Sequence variants of a helical minibinder against a Pedobacter DUF1653 protein

The starting design was an 81-residue minibinder that laid two helices across the strands and neighbouring loops of its target, a DUF1653 domain-containing protein from Pedobacter. All structures and binding changes described here are model predictions, not experimental observations.

Target sequence: MMGESFHFKLRGAIYEVIPEEENTYTIFKMGAEYLQILKNSNHKWMRIDYKTDLPVVEENDEVEDIGAVIDQHFLK

Starting design: MSEEERRRELDEEIRKVRAMIGIALARLRDAHWQFRAVKAEYEASGSPELAAELERLRSQIKYYLRLLYRLRQMRRELKAQ

Predicted starting complex, target first:
Amino acid sequence: MMGESFHFKLRGAIYEVIPEEENTYTIFKMGAEYLQILKNSNHKWMRIDYKTDLPVVEENDEVEDIGAVIDQHFLK
Amino acid sequence: MSEEERRRELDEEIRKVRAMIGIALARLRDAHWQFRAVKAEYEASGSPELAAELERLRSQIKYYLRLLYRLRQMRRELKAQ
């Protein structure tokens, strides 16, 4: 069974995590749909570009921080 | 059909699918929230009615996950045209 949704606070903003399949998560920020992120096979967190539907190779501290919270929440 | 008209129709279909994705995601979010609330109540009482509600919500979550997968696939196919 896939994990349960949860929320957390990071740097004054409230994020909500909605688990999906294939290590993919939809992120709400302050009540609005914000990002879709995934953890790839190398354990790197990446955002999915809404235009291409593909993971993006980039430096993104926010995505890494959200991913770390998700990892800790599920102890993965 | 002109290429310009075909392009406008594809853009419209993509917009419709994006709207459906937004609705399905909102439903999935609500089902997760309801699952958490019902689970907390079930842990306190052990009620068989709440256990049945958890199973219904698990099915609802699975339904919206499958719907999201199909809608996102449809969007990808439309964009590839």

On binder helix 1, L25, L28 and R29 covered a largely hydrophobic patch around target I18 and F28, and R29 paired with target E16. Further along, H32, F35, R36 and K39 met the target's E4–S5 loop. On helix 2, L65 and R72 reached target E20, while R75, R76 and K79 gathered around target D53. Each candidate was compared with the parent sequence, the best design up to that point.

The first candidate, R36T, was far more likely to bind, by the model. Arginine had rested against target S5, whereas the shorter threonine hydrogen-bonded to it. Binder H32 also gained contact with target I18 and a hydrogen bond to the P19 backbone, suggesting that helix 1 sat more snugly. The mutation was carried forward.

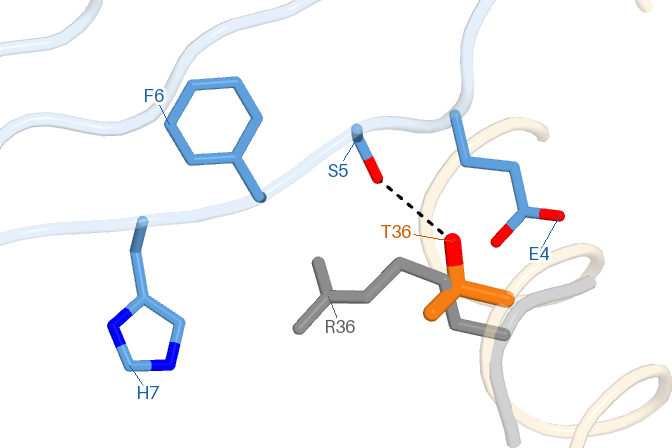
R36T beside target E4, S5, F6 and H7, with the old side chain in gray, the new one in orange and target residues in blue. These views use one predicted model apiece and draw its polar contacts as dashes; the text counts only contacts that most of the models share.

H32F raised the predicted likelihood of binding and joined R36T in the parent sequence. Phenylalanine gave up the hydrogen bond to target P19 but lay against E4, S5, I18 and P19, where a nonpolar ring plausibly suits the isoleucine and proline. Binder Y69 also engaged target E21 and E22, although T36 lost its hydrogen bond.

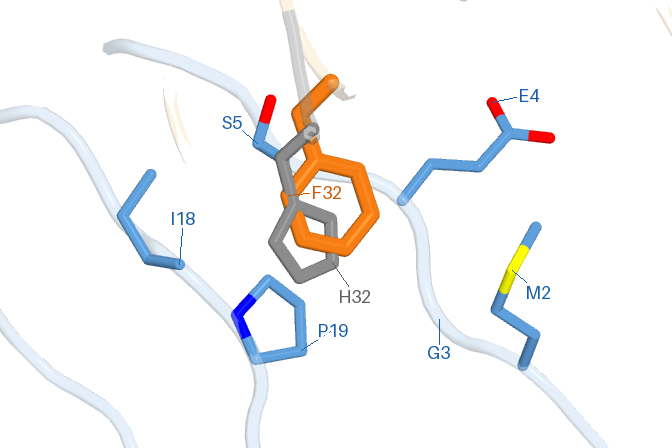
H32F among target E4, S5, I18 and P19.

T36R/L65K was about as likely to bind as the parent sequence, according to the model, and was not retained. Where T36 had only grazed target S5, arginine hydrogen-bonded to its side chain and backbone. On helix 2, lysine exchanged the leucine's contact with target E20 for one with E21.

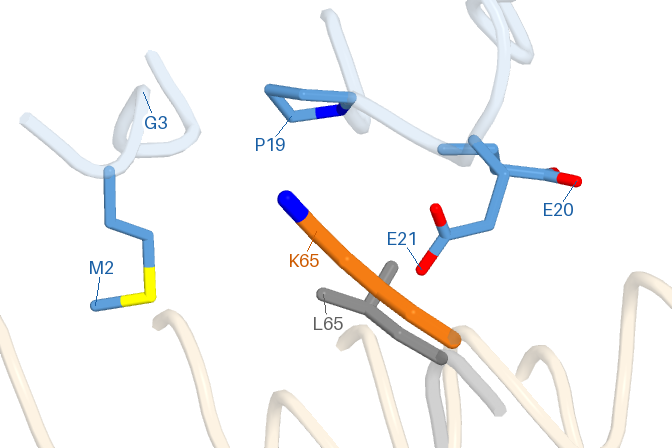
L65K near target P19, E20 and E21.

The model judged F32H/L65K less likely to bind. Histidine recovered the hydrogen bond to the target P19 backbone but lost E4 and I18, while K65 lay along target P19 to E21. This agreed with the earlier preference for phenylalanine, although the lysine's share was not isolated.

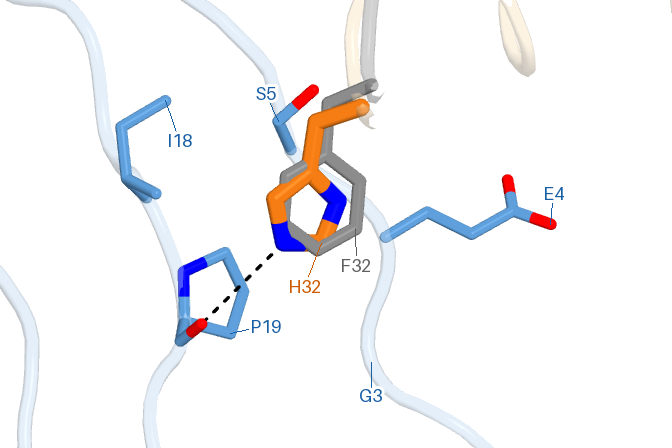
F32H with target E4, S5, I18 and P19.

T36R alone made predicted binding far less likely. This arginine merely brushed target S5, F6 and H7, without the hydrogen bonds seen in T36R/L65K. A long, charged side chain may be costly beside this loop when it finds no polar partner.

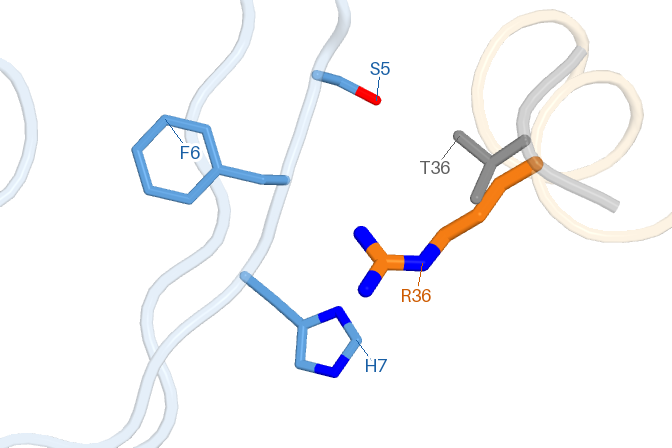
T36R beside target S5, F6 and H7.

With R72Q, the design was far less likely to bind in the model. The helix 2 arginine had formed a salt bridge with target E20 and a hydrogen bond with T26. Glutamine is shorter and neutral, so it probably could not anchor the helix there, but the candidate could not be placed reliably on the target.

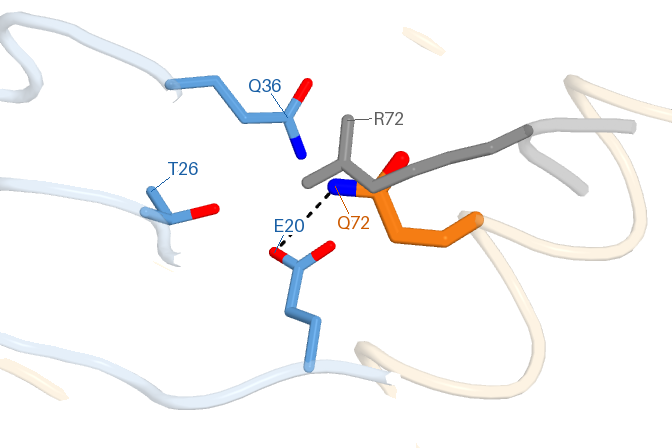
R72Q with target E20, T26 and Q36.

T36I/L68K was also predicted to be far less likely to bind. In the parent sequence, T36 lay at the edge of target S5 and L68 leaned on target E20. The mutations removed a hydroxyl at one site and added a charge at the other, but no dependable arrangement of the complex emerged, and neither could be singled out.

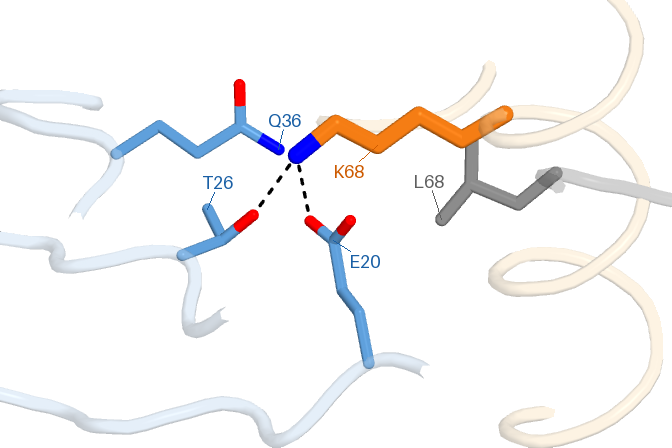
L68K near target E20, T26 and Q36.

F32S lowered the modelled likelihood of binding. Serine hydrogen-bonded to target S5 but gave up the ring's contacts with E4, I18 and P19, and binder Y69 let go of target E21 and E22. New contacts between binder W33 and target S5 to H7 apparently did not replace the lost packing.

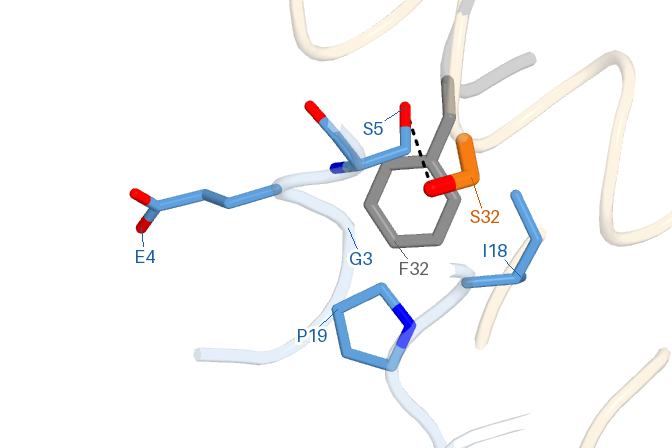
F32S among target E4, S5, I18 and P19.

The L68P candidate came out far less likely to bind in the prediction. Leucine had touched target E20, and the proline's contacts were unknown because the binder's placement was uncertain. Proline lacks the backbone NH needed for helical hydrogen bonding and may have distorted helix 2.

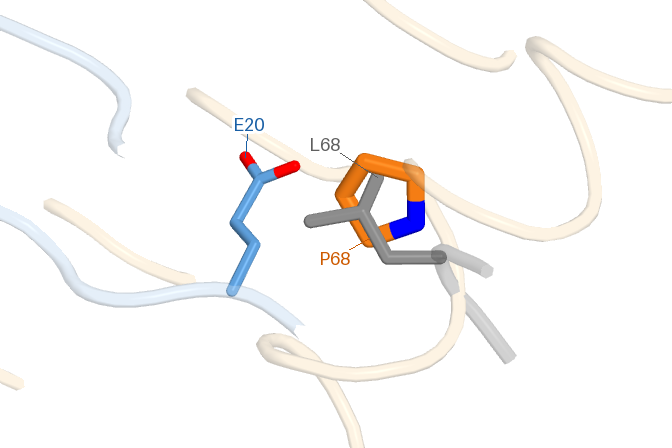
L68P next to target E20.

K79R left the predicted chance of binding essentially unchanged, and lysine was kept. Near the end of helix 2, arginine preserved the salt bridge to target D53 and the hydrogen bonds to the Y50 and K51 backbones, adding some packing against K51. Either positive side chain seemed to serve.

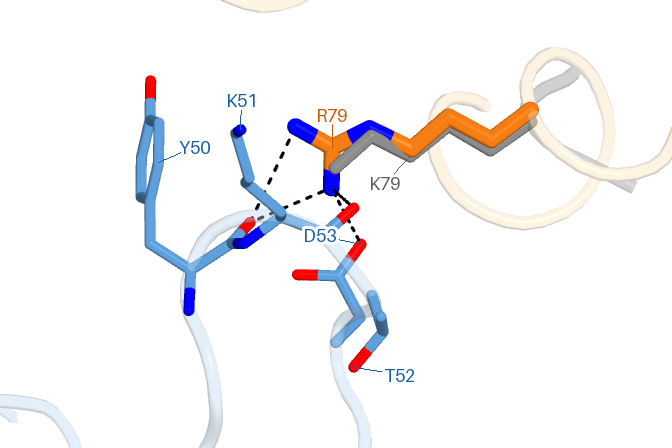
K79R with target Y50, K51, T52 and D53.

For L65Y/K79Q, the model found binding far less likely. Tyrosine left target E20 for M2, I18 and P19, hydrogen-bonding to the P19 backbone, while binder R29 and F32 lost their hold on target I18. Glutamine forfeited the salt bridge to target D53 and the nearby backbone hydrogen bonds. Crowding of helix 1, the missing charge or both could have been responsible.

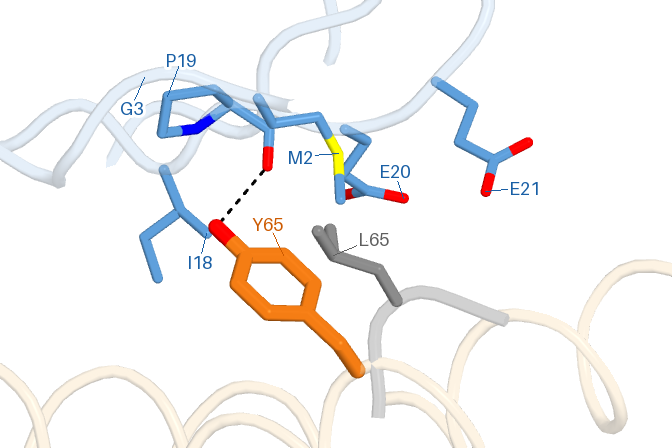
L65Y near target M2, I18, P19 and E20.

F35G was less likely to bind, by the model. Phenylalanine had covered target E4, whereas glycine made no lasting contact, and the salt bridge from binder K39 to E4 disappeared as well. Glycine's flexibility may additionally have loosened this stretch of helix 1.

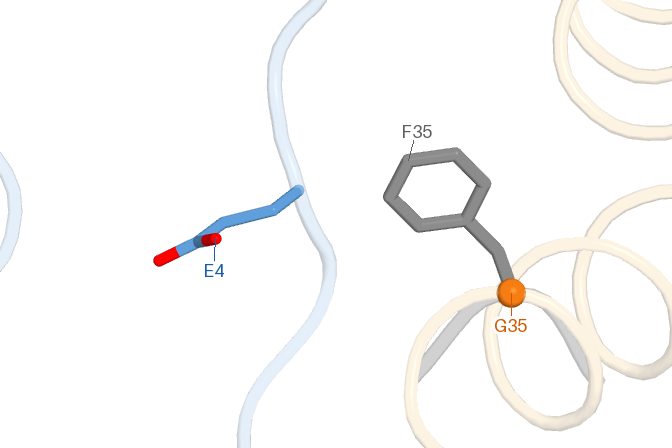
F35G next to target E4.

Combining mutations as F32Q/Y69S sharply reduced the predicted likelihood of binding. Of the phenylalanine's partners, glutamine retained only target S5. Serine scarcely reached target E21, where tyrosine had lain against E21 and E22 and hydrogen-bonded to the latter. Each helix thus lost an aromatic contact.

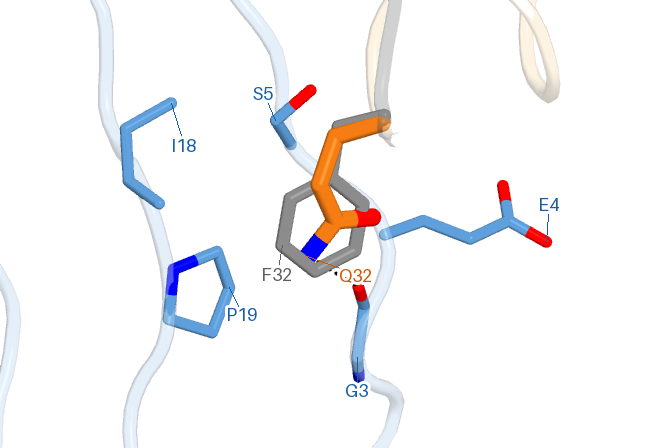
F32Q among target E4, S5, I18 and P19.

Y69N gave a candidate that the model considered less likely to bind. Asparagine kept only a glancing contact with target E21 and lost the hydrogen bond to E22. Polarity alone therefore seemed insufficient, and the length and flat surface of tyrosine probably mattered.

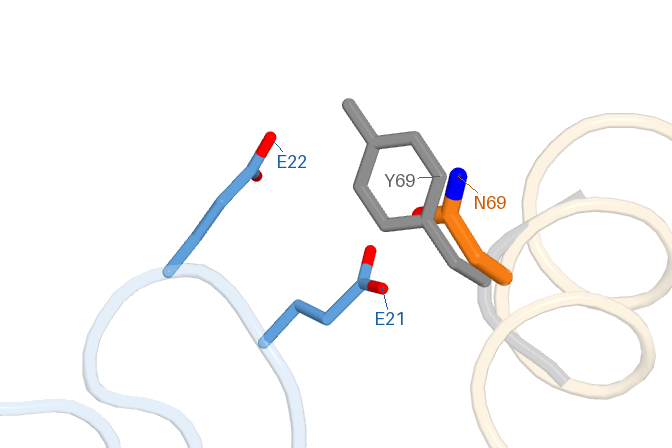
Y69N beside target E21 and E22.

On its own, F32Q was far less likely to bind according to the prediction. The phenylalanine had spanned target E4, S5, I18 and P19, but the glutamine variant's position was too uncertain to assign contacts. This mutation was enough for a large loss without Y69S, though the contacts did not explain why glutamine cost more than serine.

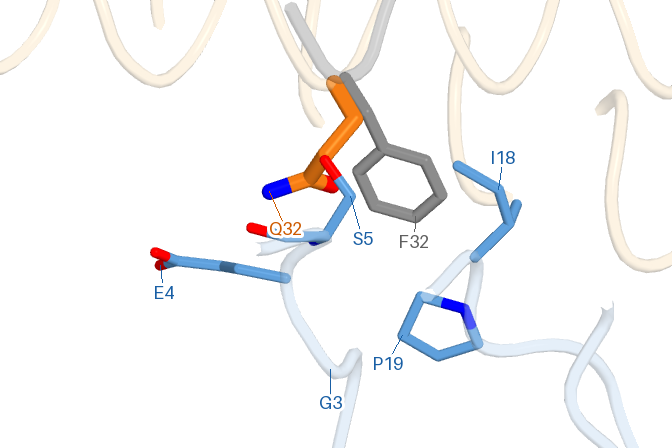
F32Q laid onto the pose of the parent sequence, with target E4, S5, I18 and P19.

R18S/T36R was more likely to bind, by the model, and became the parent sequence. R36 replaced the threonine's faint contact with hydrogen bonds to the side chain and backbone of target S5. On helix 1, R18 had lacked a steady partner, and S18 only skimmed target Y50. Helix 2 gained packing against target Q36, T52 and L54, although K79 lost its hydrogen bond to the target K51 backbone. Because T36R alone had fared so poorly, R18S appeared to make the difference in this background, but its own contacts did not show how.

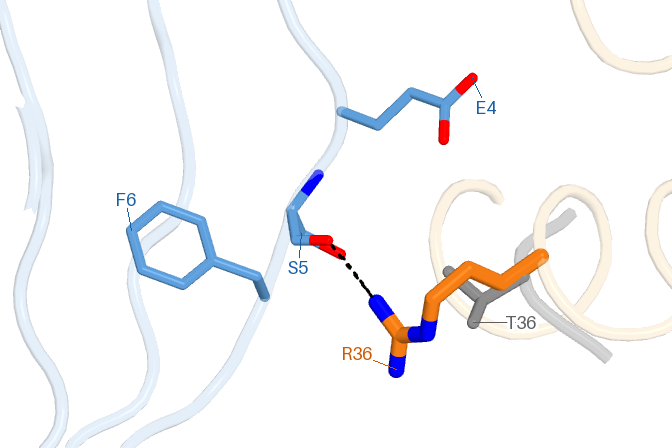
T36R beside target E4, S5 and F6.

This last candidate was the best overall and was predicted to be far more likely to bind than the starting design. With position 36 back to arginine, it differed from the start only by R18S/H32F.

Final design: MSEEERRRELDEEIRKVSAMIGIALARLRDAFWQFRAVKAEYEASGSPELAAELERLRSQIKYYLRLLYRLRQMRRELKAQ

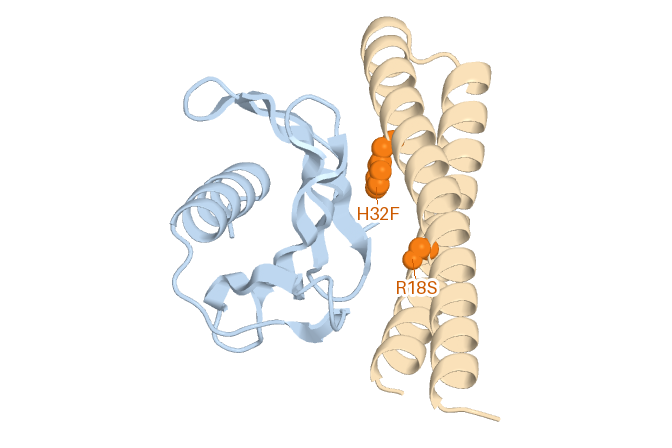
The final complex, with the target in pale blue, the binder in pale orange and the side chains changed by R18S/H32F as orange spheres.

Taken together, the predictions favored a binder with nonpolar packing on helix 1 and positive charge on helix 2. Position 32 was best served by phenylalanine against target I18 and P19, supported by F35 over target E4 and by Y69 at target E21 and E22. Arginine was favored at 72, facing target E20, and either lysine or arginine suited 79, facing target D53. Binder L25, L28, R29, K39, R75 and R76 completed the interface but were never varied. Position 36 depended on context: threonine was preferred in single substitutions, while arginine held its own only in the double mutants where it hydrogen-bonded to target S5, doing best alongside binder S18.

The predictions disfavored polar replacements for F32, smaller residues in place of F35 or Y69, loss of the charge at 72, and proline at 68 within helix 2. Lysine at 68, isoleucine at 36, tyrosine at 65 and glutamine at 79 also warranted caution, although each appeared only in a pair of mutations.